Mutating a minibinder against a pyridoxamine 5'-phosphate oxidase family protein

A histidine on a loop, surrounded by side chains from two binder helices, is the most distinctive residue of this site. It belongs to the target, a pyridoxamine 5'-phosphate oxidase family protein from Dehalococcoidia, paired here with a 76-residue minibinder. All structures and outcomes below are computed rather than measured.

Target sequence: MTQAEELLEEVLNTQYFAVLSTLAEGLPYSNLVSFAVTEDLRSLVFVTNRNTRKYRNIQENGSISLLIDNRTNQPSDVSRAIAITAIGTSCEEIANKDRLQDIFLSRHPHLKQFVNAADNAIMLVTVHEYIIAGFDKTQRIVIT

Starting binder: HEIELTEEEQYLLRSFQIFLADYDEANEGDDSGSRSEAARARVASDFRSYYRDLNPDDDDSSAVEERMDRLLRLIL

Computed backbone of the complex, before any changes:
């Protein structure tokens, strides 16, 4: 596993929240989500109520990005903070819902009733590319 | 007195606030607030169950219950 892949895995498996960016008629909209990553790093999972702007935006255009970072807002961020941009597409997962629920609940075990609520959707993010930005370099991982 | 939160408590409260925001958005324009009320009951149930597991000792279950109620008042 490369250094870039190790940084990616570390950040994605230690952070809990992401900034999700979605498109509303060509304009950006951003909000926070709780997320989990699949073991192979090729997919991300989040949960949303279907009656939200992020869900409607994804239904109209599945192109999204997620920003995940480990900043602490302390001076040490200059040398230690890593920001991950995941670029990909999202849709509601129906067929493999149970697998994705298990992945999400492994990360967020306190949210089991929320995940099981009928008006909530399990969202799959298929990652096309990760951008890993550190202090002195930026690295890219294309997912095929 | 000010409440000093542990890292686990901060994460827990923040994660529920994110999901409560979904339900508040979903109830926008609905005066009944019934969906938001159901979501808050769900959060309280999940929070209490998980918080007790996070603090498995002890002996002083009334202190745990009191702190749990104080923390829930911060987000509900």

Binder helix 1 runs along the site. Its Y11, S15 and F16 gather around that histidine, target H110, while its D22 and E25 reach the target stretch from N49 to K54. Helix 2 adds contacts around target Q113. Each candidate is made from the best design so far, called the current lead, and compared with it.

1. R14->Y with D22->T probably impairs binding, by a large predicted margin. In helix 1 of the current lead, R14 rests on target F17, while D22 forms a salt bridge with target K54 and a hydrogen bond to the backbone of target N49. The candidate cannot be placed reliably on the target. Losing the carboxylate is a plausible cause, although either mutation could be responsible.

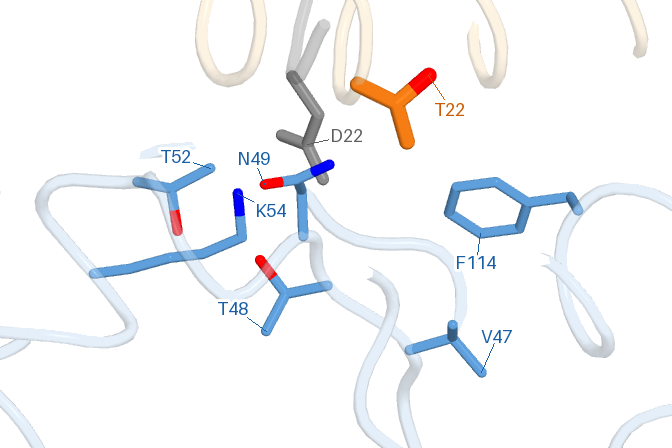
D22->T near target T48, N49, T52 and K54, with the old side chain gray, the new one orange and target residues blue. Each close-up shows one of several predicted models, with close polar atoms joined by dashes; the text counts only contacts that most of the models share.

2. The short version for D22->W with R42->H: much weaker predicted binding. Tryptophan puts a bulky neutral ring where aspartate pairs with target K54, and histidine replaces a helix 2 arginine lying against target Q113. No dependable bound arrangement emerges. The loss of D22 is again suspect, but is not tested alone.

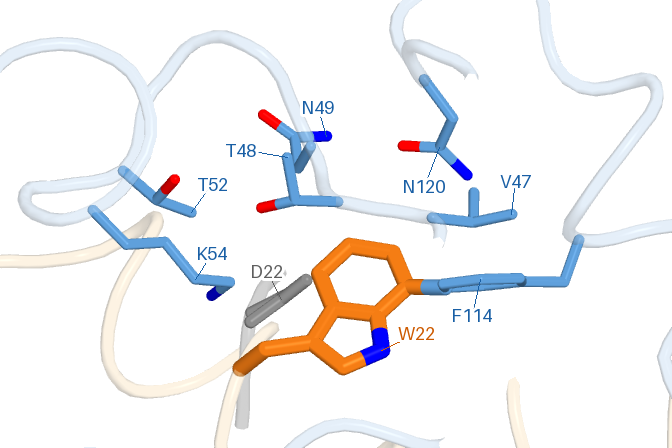
D22->W among target T48, N49, K54 and F114.

3. G33->E with P56->A is worth a look, because it leaves predicted binding about the same. Both positions lie in binder loops and make no lasting contact with the target before or after, which may explain the tolerance. Binder F19 picks up a contact with target V47, but the current lead stays.

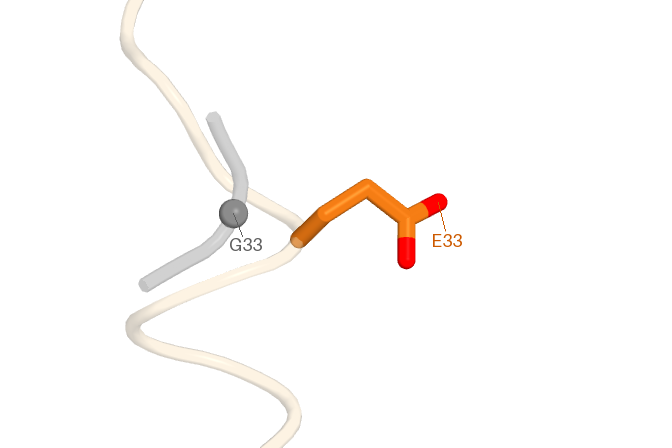
G33->E, with no target residue near enough to draw.

4. R35->E with S45->L probably improves binding, and the predicted gain is large. Neither helix 2 position touches the target steadily in either form. Elsewhere, binder F19 gains packing on target V47, and binder S15 loses packing on target H110. These contacts do not explain the result, especially as candidate 3 gains the same V47 contact without benefit. Both mutations enter the current lead.

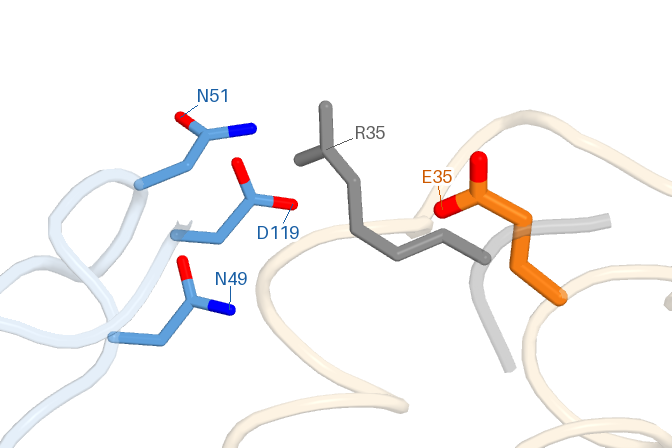
R35->E with target N49, N51 and D119.

5. The short version for R14->V with E35->A: weaker predicted binding. Valine keeps the helix 1 contact with target F17, and binder position 35 still has no steady partner. Binder A26 loses a backbone hydrogen bond to target N51. That may contribute, but the contacts give no clear cause, and neither mutation is kept.

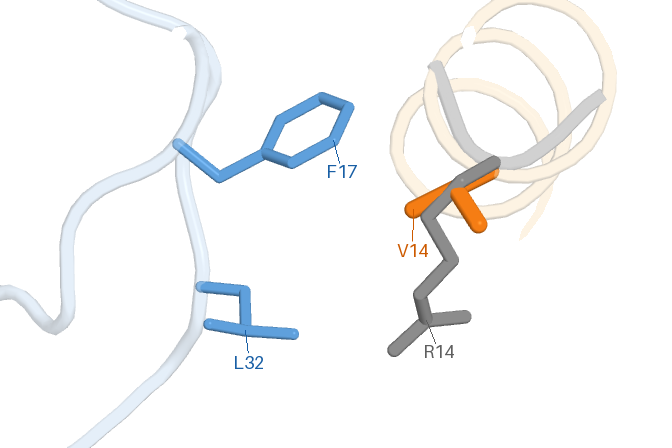
R14->V beside target F17 and L32.

6. S15->A with E25->D deserves a look, because it is predicted to impair binding severely. In helix 1 of the current lead, S15 hydrogen-bonds to target H110 and E25 to the backbone of target R53. Alanine lacks the hydroxyl, while aspartate keeps the charge but shortens the reach. Either could matter, but the candidate's placement is too uncertain to tell.

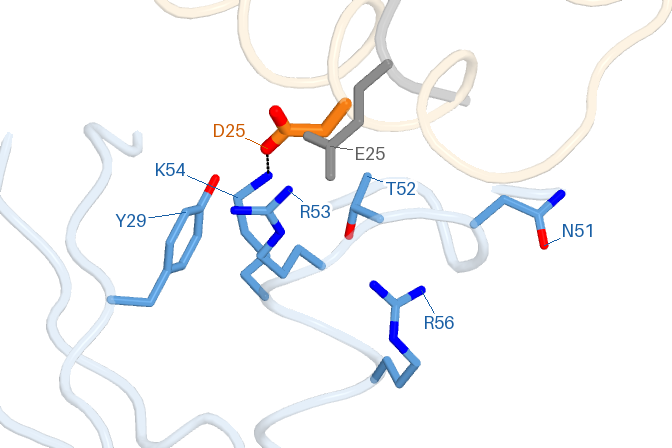
E25->D near target Y29, T52, R53 and K54.

7. Y11->F with F16->M probably impairs binding, with a steep predicted drop. Phenylalanine at binder position 11 still lies against target Y16, F17 and H110, but lacks the tyrosine's hydrogen bonds to target H108 and the R107 backbone. Methionine at position 16 keeps target H110 and gives up L111 and F114. Both the missing hydroxyl and the reduced packing may loosen helix 1.

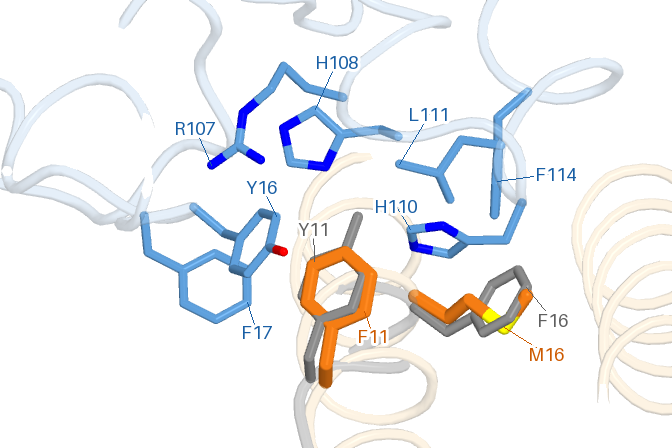
Y11->F and F16->M among target Y16, F17, H108, H110 and F114.

8. The short version for S15->D with A26->L: far weaker predicted binding. The aspartate gains contacts, hydrogen-bonding to target S34 and H108 as well as H110, while binder Y11 stops packing against H108. Leucine loses the alanine's contact with target N49 and its backbone bond to target N51. Burying a charge may cost more than the new bonds repay, or leucine may crowd the end of helix 1.

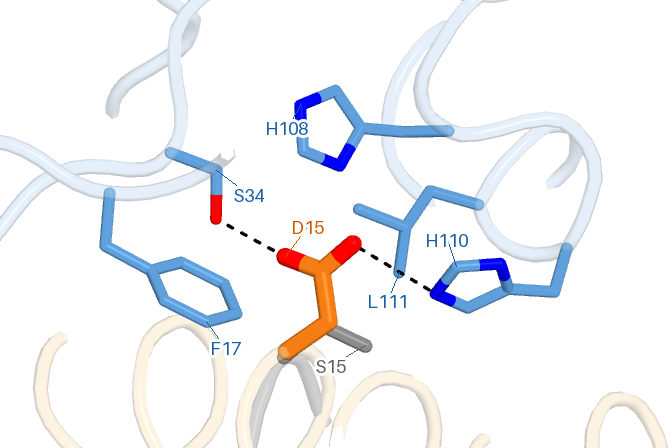
S15->D among target F17, S34, H108, H110 and L111.

9. Y11->W with D46->N is worth examining, because it is expected to impair binding. Tryptophan retains target Y16 and H110, but loses packing on F17 and H108 along with the tyrosine's hydrogen bonds. On helix 2, asparagine hydrogen-bonds to target Q113, where aspartate only packs. A larger ring seems a poor substitute for a well-placed hydroxyl, though the two mutations are not separated.

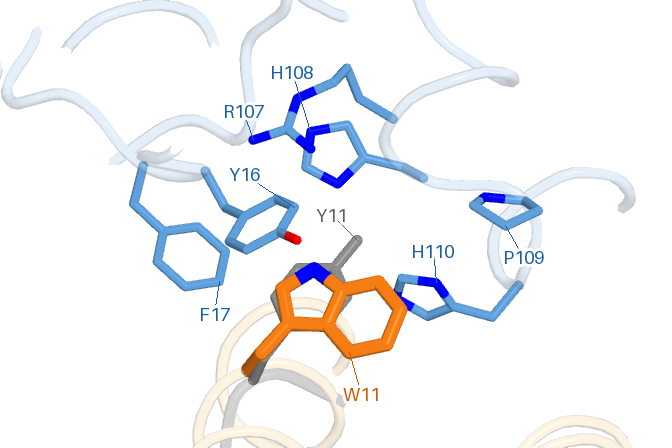
Y11->W beside target Y16, F17, H108 and H110.

10. Y11->M with A26->T probably impairs binding, and the predicted loss is large. Methionine offers neither the ring nor the hydroxyl that tyrosine presents to target H108 and its neighbours. Threonine adds a branch where alanine fits against target N49 and N51. With no trustworthy model of this complex, both explanations remain tentative.

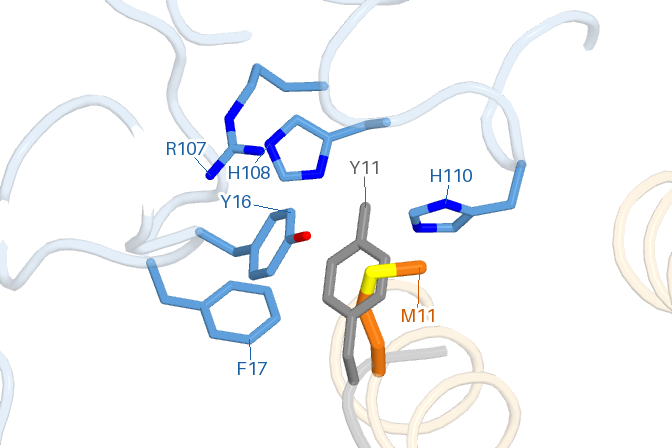
Y11->M near target Y16, F17, R107, H108 and H110.

11. The short version for F19->M with D46->Y: stronger predicted binding. Methionine on helix 1 keeps target F114 but releases V47 and L111. Tyrosine on helix 2 reaches target F114 as well as Q113. Binder D22 gains a hydrogen bond to target T48, while binder F16 withdraws from target L111 and F114. The pair may offer a better way to cover the target's F114 ring, and both mutations join the current lead.

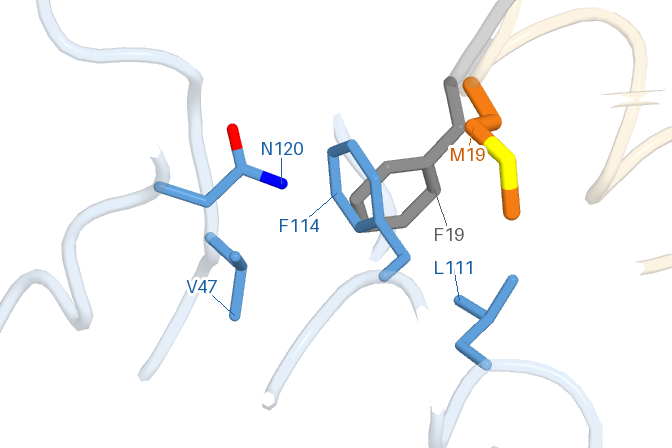
F19->M among target V47, L111, F114 and N120.

12. A26->E with Y46->N merits a look, because it is predicted to weaken binding greatly. Glutamate gains a hydrogen bond to target N49 but loses the alanine's contact with target T52. Asparagine still meets target Q113 but no longer reaches F114. Binder Y23 also loses its hydrogen bond to target N120. Lost aromatic packing, extra bulk at position 26, or both may be responsible.

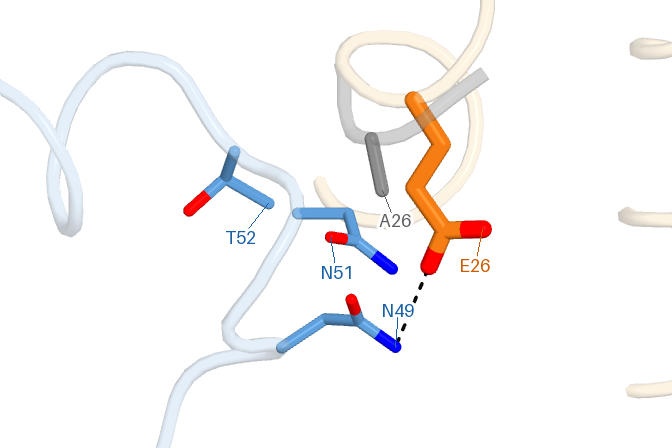
A26->E beside target N49, N51 and T52.

13. L13->V with S49->N probably improves binding, according to the prediction. Position 13 in helix 1 has no steady target contact either way. On helix 2, serine only grazes target Q113, whereas the longer asparagine packs against it and forms a hydrogen bond. Binder R42 also gains a salt bridge with target D119. Pairing two amides is a reasonable explanation, though valine could act indirectly. Both mutations are carried forward.

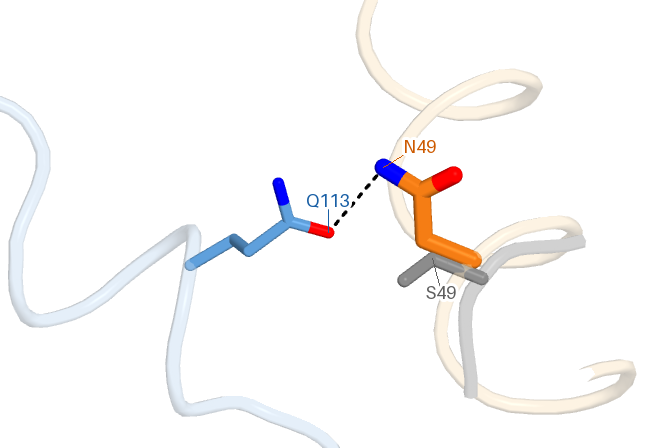
Binder S49->N beside target Q113.

14. The short version for S15->N with E25->R: much poorer predicted binding. In the current lead, E25 hydrogen-bonds to target Y29 and the backbone of R53 and K54, and forms a salt bridge with K54. Arginine would bring positive charge to this positive patch, and asparagine may crowd the serine's place by target F17 and H110. The candidate has no convincing bound position in which to check either idea.

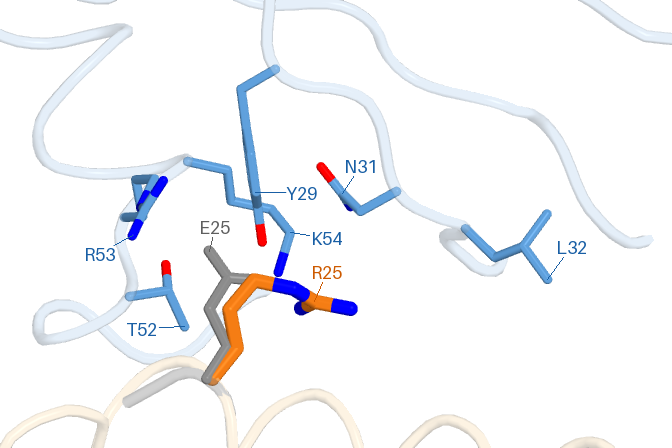
E25->R laid onto the earlier design's pose, near target Y29, T52, R53 and K54.

15. E25->S with R42->Y is worth a look, because it lowers predicted binding. Serine keeps target T52 and the R53 backbone but loses Y29 and K54. Tyrosine only brushes target Q113 and gives up the arginine's salt bridge with target D119. Binder Y46 gains hydrogen bonds to the target backbone, apparently too little to offset the lost charge pairs.

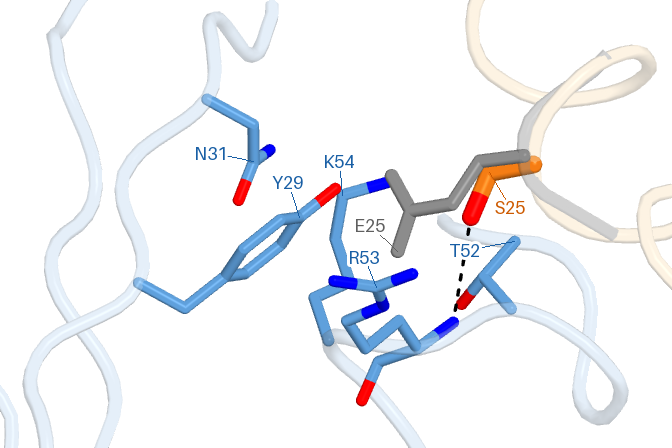
E25->S near target Y29, T52, R53 and K54.

16. S15->A with E25->D, now applied to the updated lead, probably impairs binding in the model. Alanine keeps target F17 but loses H110. Aspartate retains the salt bridge with target K54 but loses Y29 and the K54 backbone, and binder Y11 loses its bond to the backbone of target R107. The penalty is milder than in candidate 6, perhaps because the intervening mutations support the interface elsewhere. Neither mutation is kept.

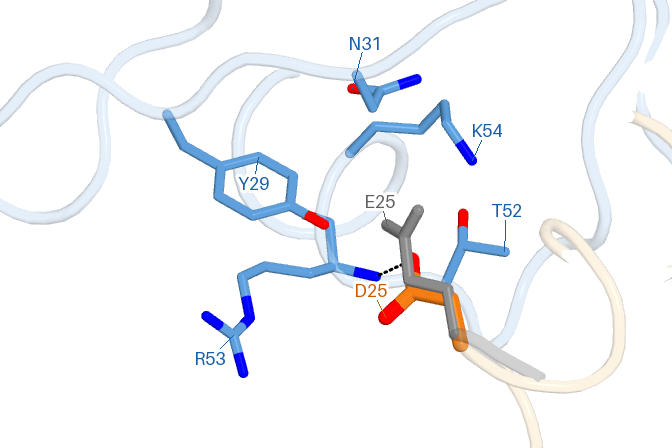
E25->D among target Y29, N31, T52, R53 and K54.

The best design overall is candidate 13, which is predicted to bind far better than the start and has a confidently modelled interface. It carries L13->V, F19->M, R35->E, S45->L, D46->Y and S49->N.

Final binder: HEIELTEEEQYLVRSFQIMLADYDEANEGDDSGSESEAARARVALYFRNYYRDLNPDDDDSSAVEERMDRLLRLIL

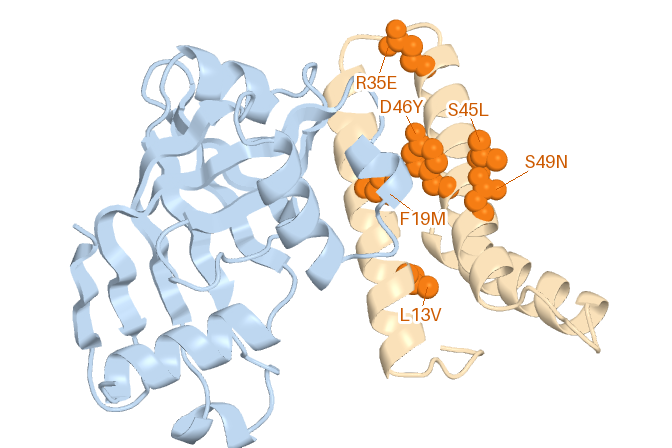
The final complex, with the target pale blue, the binder pale orange and side chains that differ from the start as orange spheres.

Because the mutations come in pairs, preferences at single positions are inferences. Along binder helix 1, the predictions favor tyrosine at 11, with its ring by target Y16 and F17 and its hydroxyl by target H108, and a small hydrogen-bonding serine at 15 facing target H110. They favor hydrophobic side chains at 16, 18 and 19, aspartate at 22 and the longer glutamate at 25 around target K54, and a compact alanine at 26.

On binder helix 2, they favor tyrosine at 46, sharing target F114 with binder M19, along with asparagine at 49 for target Q113 and arginine at 42 for target D119. Binder E35 and L45 are favored together for reasons the contacts do not reveal. The changes to avoid, on these predictions, are removing the hydroxyls at 11 and 15, enlarging 15 or 26, and neutralizing, shortening or reversing the acidic side chains that face target K54.